Tuning an antibody against a bacterial thioredoxin peroxidase

The target is a bacterial thioredoxin peroxidase, an enzyme that reduces peroxides. The binder is an antibody Fv, and each chain is numbered sequentially, without an antibody numbering scheme.

Target: MNAQVGKLAPDFKLMGLVGGTFKEIRLSDFKGKKKVVLLFYPADFTFVCPTEILAFSDAIEEFWKRDAVVLGISVDSLYSHHAWTRLNRKQGGVMGVTYPLLSDPKREAAASYGVLAEESGQAMRGLFIVNTKGILKHITINHNDLGRSVDETLRLLDAITTTETSGVVCPANWRSGQKAIEPTQEGIESYAAEDPKQ

Starting binder: VH: QVQLQQSGPELVRPGVSVKISCKGSGYKLYASNIHWVKQSHAKSLEWIGVFYPYIGLANYNQKFKGRATMTVDKSSSTAYMELARLTSEDSAIYYCARGRFGLSDAGGMDYWGQGTSVTVSS VL: DIVLTQSPASLAVSLGQRATISCRASESLQIGDLNYLNWFQQKPGQPPKLLISAASDLESGVPARFIGSGSGTDFSLNIHPVEEDDTAMYFCQQFLKDTVTFGGGTKLEIK

The site spans several neighbouring patches. Heavy-chain CDR-H1 meets a target helix bearing Ile60, Glu61 and Trp64, while CDR-H2 lies against the target's Val18, Phe30, Val69 and Pro100. CDR-H3 and the light chain reach another helix, which presents Tyr79, His82 and Arg86.

Nothing here is assayed: every structure and every effect on binding is a model's prediction. Each design adds swaps to the template, the best binder so far. Below, binder residues carry a chain label, and unlabelled residues are the target's.

1. With heavy-chain Y52Q and Y54E and light-chain F95L, the binder is predicted to grip the target far less tightly. Heavy-chain Gln52 loses the tyrosine's packing on Val18 and Lys23 and its hydrogen bond to Thr21. Heavy-chain Glu54 leaves Ile60, Trp64 and Val69, and the pose shifts. The light-chain position makes little contact either way, so the lost tyrosines are the likelier cause.

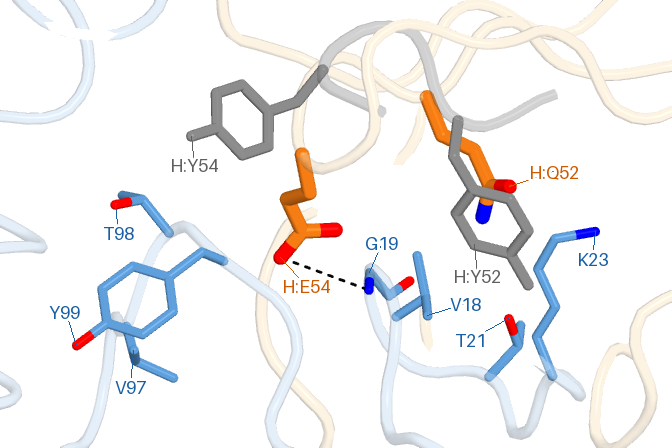
Heavy-chain Y54E and Y52Q near Val18, Thr21 and Tyr99, with old side chains gray, new ones orange and target residues blue. The close-ups each come from a single predicted structure, whose polar contacts are dashed; the discussion ignores those that don't recur across predictions.

2. If heavy-chain Y30H, P53Y and L57D go ahead, the template is expected to remain much the better binder. Heavy-chain His30 still hydrogen-bonds to Glu61 but loses Ile60, while heavy-chain Tyr53 gains packing on Trp64. Heavy-chain Asp57 forms a salt bridge with Lys23, yet abandons Phe30 and sits near the like-charged Asp29. The gains apparently cannot offset that repulsion and the lost hydrophobic contact.

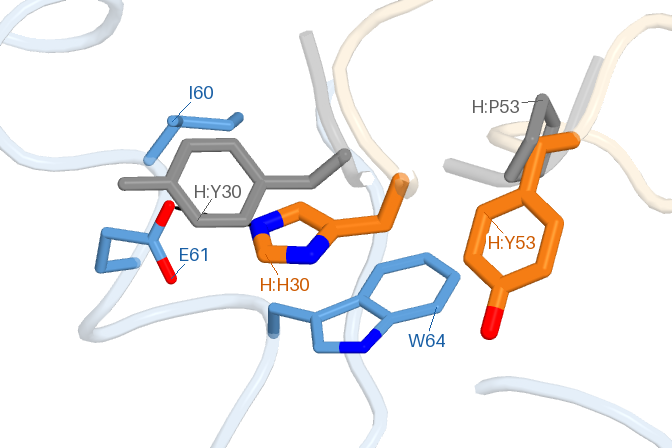
Heavy-chain Y30H and P53Y beside Ile60, Glu61 and Trp64.

3. Under heavy-chain Y52L and L57V with light-chain A54P, the modelled interaction is strongly disfavoured. Both heavy-chain swaps shrink side chains that rest on the strand carrying Lys23, whereas light-chain Ala54 only grazes Arg86. The variant cannot be placed reliably on the target, so its contacts offer no explanation.

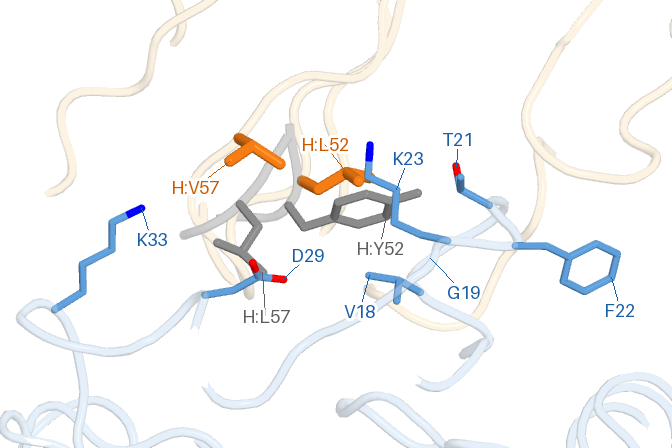
Heavy-chain Y52L and L57V near Val18, Thr21, Lys23 and Asp29.

4. Heavy-chain Y54I with light-chain I31H comes out about equivalent to the template in predicted binding. Heavy-chain Ile54 keeps only Ile60 from the tyrosine's broad patch and cannot make its hydrogen bonds to the Ala68 and Val70 backbone. Light-chain His31 adds a hydrogen bond to Tyr79. That bond may compensate, or a hydrophobic replacement may simply be tolerable at heavy-chain position 54.

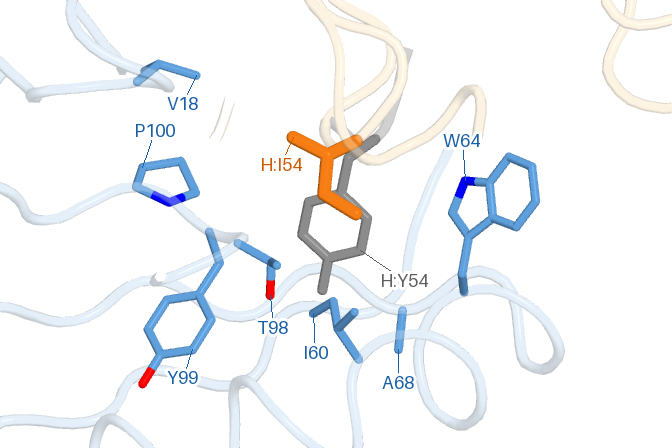
Heavy-chain Y54I among Ile60, Trp64, Ala68 and Tyr99.

5. Heavy-chain L29D and P53A give computed binding that is probably indistinguishable from the template's. Heavy-chain Asp29 rests on Trp64 as the leucine does, and heavy-chain position 53 still only brushes it. Elsewhere, Glu61 exchanges a hydrogen bond from heavy-chain Tyr30 for a salt bridge with heavy-chain Lys28. The template stays.

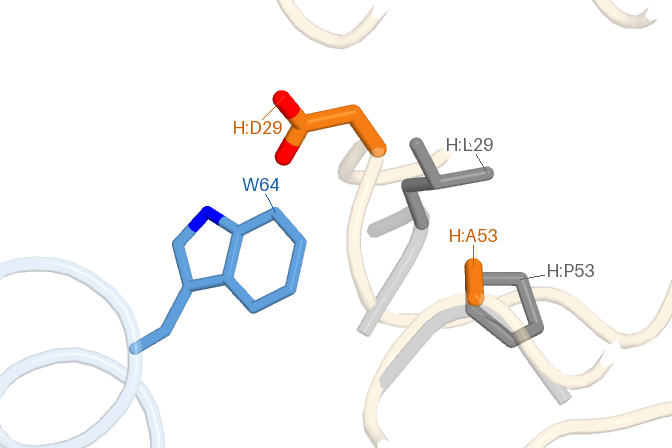
Heavy-chain L29D and P53A next to Trp64.

6. Heavy-chain Y30G and R100Y, compared with the template, produce looser predicted binding. Glycine has no side chain to replace the ring lying across Ile60, Glu61 and Trp64. Heavy-chain position 100 hardly meets the target in either form, so the missing ring probably explains the loss, despite a new salt bridge from heavy-chain Asp105 to Arg86.

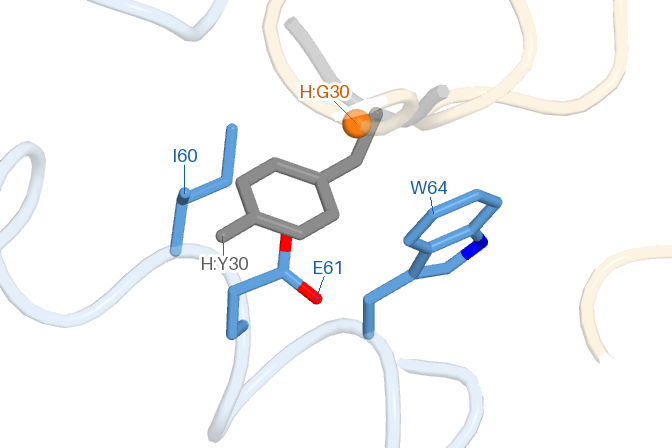
Heavy-chain Y30G facing Ile60, Glu61 and Trp64.

7. The heavy-chain I55L and F101N form is predicted to grip the target more tightly. Heavy-chain Leu55 keeps the same hydrophobic partners, Phe30, Val69 and Pro100, while heavy-chain Asn101 gives up most of the phenylalanine's contact. The pose shifts, and heavy-chain Leu103 settles on Leu17, Val18 and Thr85. Removing the ring may make room for this, though neither swap is tested alone. This design becomes the template.

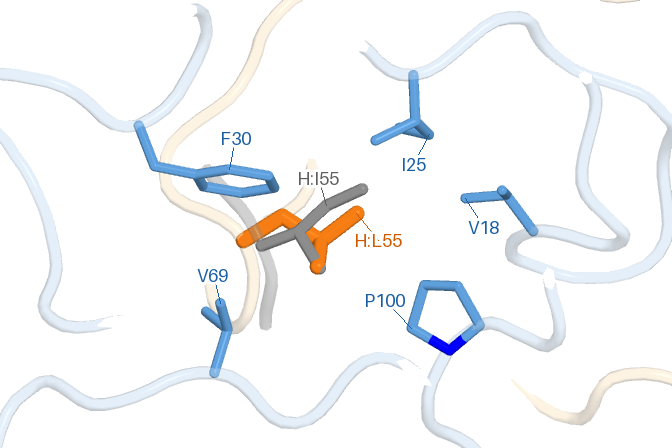
Heavy-chain I55L against Phe30, Val69 and Pro100.

8. If heavy-chain G102D and light-chain G32N and L34V go ahead, the template is expected to be outperformed. Heavy-chain Asp102 now touches Gly96, and light-chain Val34 preserves packing on His82 and Arg86. Where glycine makes no lasting contact, light-chain Asn32 hydrogen-bonds to His82 and the Tyr79 backbone. Replacing two glycines might also steady the loops. All three swaps carry forward in the new template.

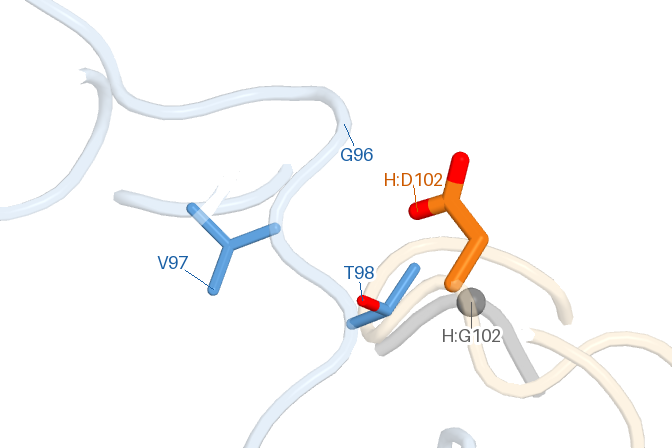
Heavy-chain G102D beside Gly96, Val97 and Thr98.

9. Under heavy-chain Y52H and L57R, predicted interaction with the target is heavily disfavoured. In the template, these positions cover Val18 and the Asp29–Phe30 pair respectively. Both replacements are more polar and may suit the hydrophobic parts poorly, but no trustworthy pose emerges to confirm this.

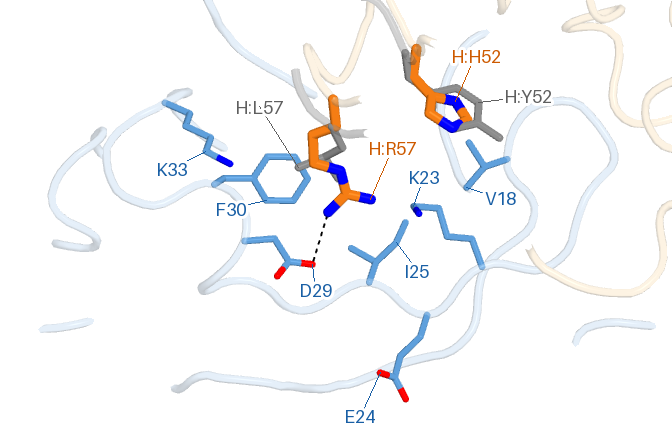
Heavy-chain L57R and Y52H near Val18, Lys23, Asp29 and Phe30.

10. Heavy-chain D105Q with light-chain V34D roughly equals the template in modelled affinity. Light-chain Asp34 stays against His82 and forms a salt bridge with Arg86, while heavy-chain Gln105 remains peripheral. A charge pair can cost as much in shed water as it returns, which may be why nothing is gained. Neither swap is kept.

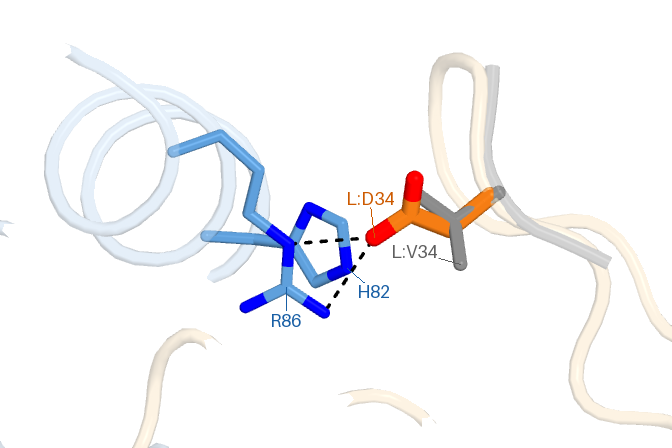
Light-chain V34D beside His82 and Arg86.

11. Heavy-chain Y30G, Y54Q and L55V mark a design predicted to bind far more loosely than the template. Heavy-chain Val55 retains its partners, but heavy-chain Gly30 loses Ile60 and Glu61, and heavy-chain Gln54 holds only Trp64. The pose shifts and other contacts with Trp64 fall away. Removing both rings plausibly leaves this helix poorly anchored.

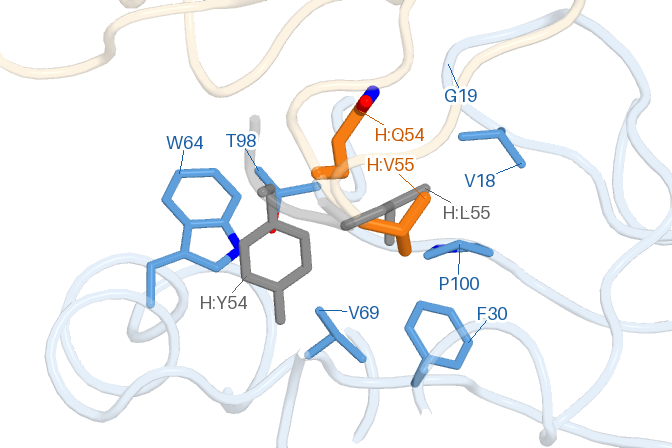
Heavy-chain Y54Q and L55V near Phe30, Trp64, Val69 and Pro100.

12. Heavy-chain Y30D and G56K yield weaker computed binding than the template. Heavy-chain Lys56 gains contact with Lys33 and Lys34. Heavy-chain Asp30, however, touches only Trp64, and the neighbouring heavy-chain Leu29 and Pro53 lose their packing on it. A short acid seems a poor substitute for a ring that covers Ile60 and the acidic Glu61.

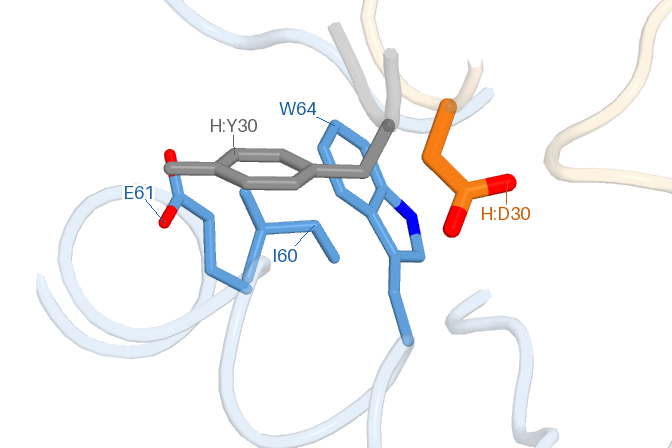
Heavy-chain Y30D facing Ile60, Glu61 and Trp64.

13. The heavy-chain Y52S and L55E form is modelled as gripping the target much less tightly. Heavy-chain Ser52 scarcely reaches Val18, and heavy-chain Glu55 keeps Pro100 but loses Phe30 and Val69. A carboxylate is costly to bury among hydrophobic side chains, so both swaps may contribute.

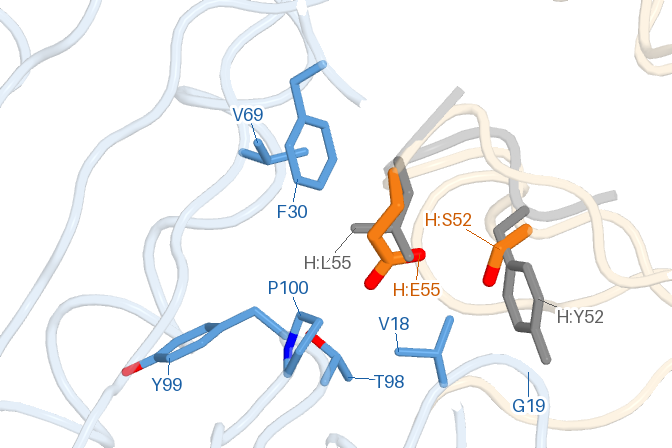
Heavy-chain L55E and Y52S near Val18, Phe30, Val69 and Pro100.

14. If heavy-chain Y30F and L103N go ahead, the template is expected to be roughly matched, and it stays. Heavy-chain Phe30 keeps all the tyrosine's packing without the bond to Glu61, suggesting that the ring matters more than the hydroxyl. Heavy-chain Asn103 leaves the hydrophobic patch around Leu17, Val18 and Tyr99 and hydrogen-bonds to Thr85 and Arg86. This loop apparently has more than one workable position.

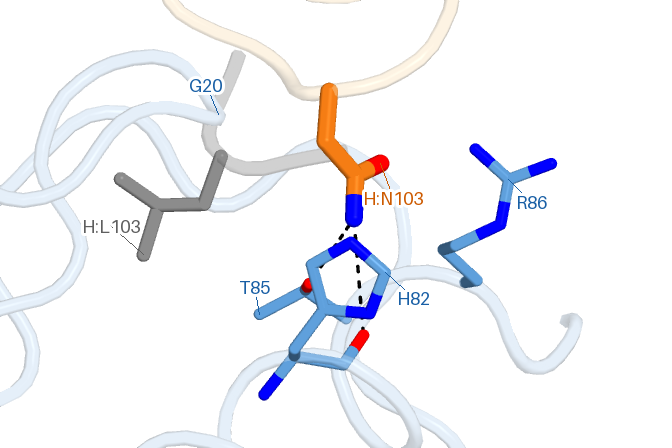
Heavy-chain L103N near His82, Thr85 and Arg86, with the old binder laid onto the new pose.

15. Under light-chain N32P and K97R, the predicted interaction is essentially unaffected. Light-chain Pro32 forfeits the hydrogen bonds to Tyr79 and His82, while light-chain Arg97 gains one from its backbone to Thr21. The asparagine's bonds thus look dispensable, or are offset by this and by new CDR-H2 bonds to Lys23 and Lys34. The template is unchanged.

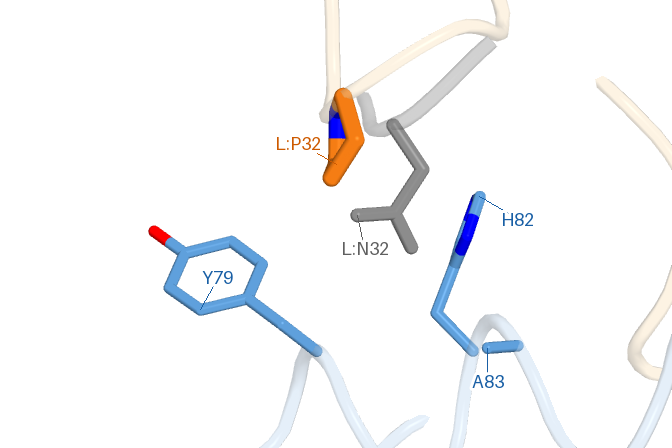
Light-chain N32P beside Tyr79, His82 and Ala83.

16. Heavy-chain Y54K with D105Y comes out far below the template in predicted binding. Heavy-chain Lys54 retains Trp64 but loses Ile60, Val69, Tyr99 and the bonds to the target backbone. Heavy-chain Tyr30 also slips off Ile60 and Glu61. Since heavy-chain Tyr105 only skims the surface, the charge replacing a well-packed ring is the likelier cause.

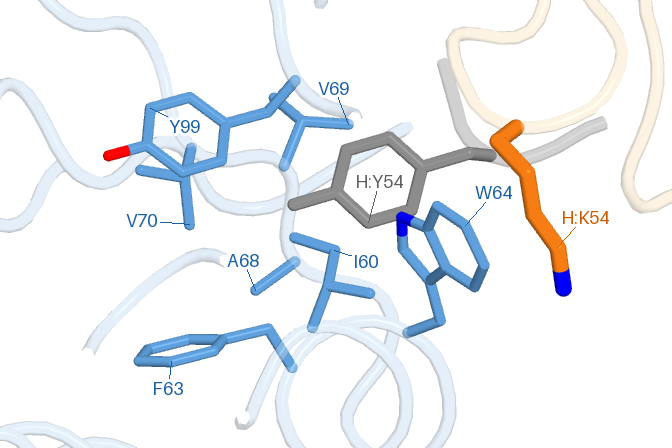
Heavy-chain Y54K among Ile60, Trp64, Val69 and Tyr99.

The best design overall is design 8, which carries heavy-chain I55L, F101N and G102D and light-chain G32N and L34V. It is predicted to bind better than the starting antibody, with a confidently modelled interface.

Final binder: VH: QVQLQQSGPELVRPGVSVKISCKGSGYKLYASNIHWVKQSHAKSLEWIGVFYPYLGLANYNQKFKGRATMTVDKSSSTAYMELARLTSEDSAIYYCARGRNDLSDAGGMDYWGQGTSVTVSS VL: DIVLTQSPASLAVSLGQRATISCRASESLQINDVNYLNWFQQKPGQPPKLLISAASDLESGVPARFIGSGSGTDFSLNIHPVEEDDTAMYFCQQFLKDTVTFGGGTKLEIK

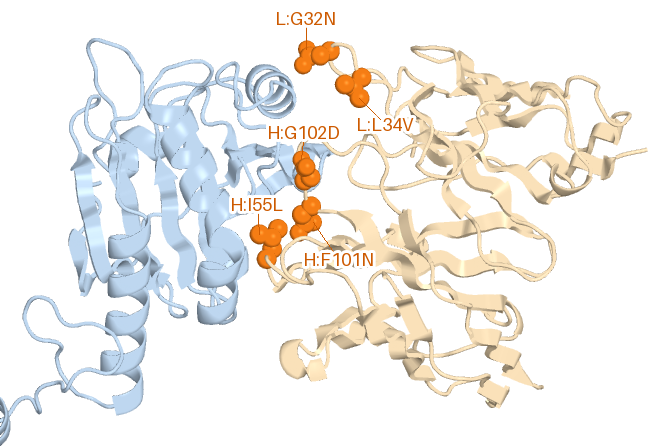
The final complex, with the target pale blue, the binder pale orange and side chains that differ from the start as orange spheres.

For this target, the predictions favour preserving the hydrophobic contacts of CDR-H1 and CDR-H2. Heavy-chain position 30 wants tyrosine or phenylalanine across Ile60, Glu61 and Trp64. Heavy-chain position 54 suits tyrosine, which both packs and hydrogen-bonds to the target backbone; isoleucine is tolerated in one combination. Heavy-chain position 55 suits leucine or isoleucine against Phe30, Val69 and Pro100. Heavy-chain Tyr52 and Leu57 are best kept, since every design altering either fares far worse, though always alongside other swaps.

CDR-H3 and CDR-L1 allow more freedom. The favoured combination has heavy-chain Asn101, Asp102 and Leu103, with light-chain Asn32 and Val34 on the His82 helix, although alternatives to the last three give similar predictions. Avoid charged or polar replacements at heavy-chain positions 54, 55 and 57, avoid stripping the ring from heavy-chain position 30, and do not count on a new salt bridge to repay lost packing.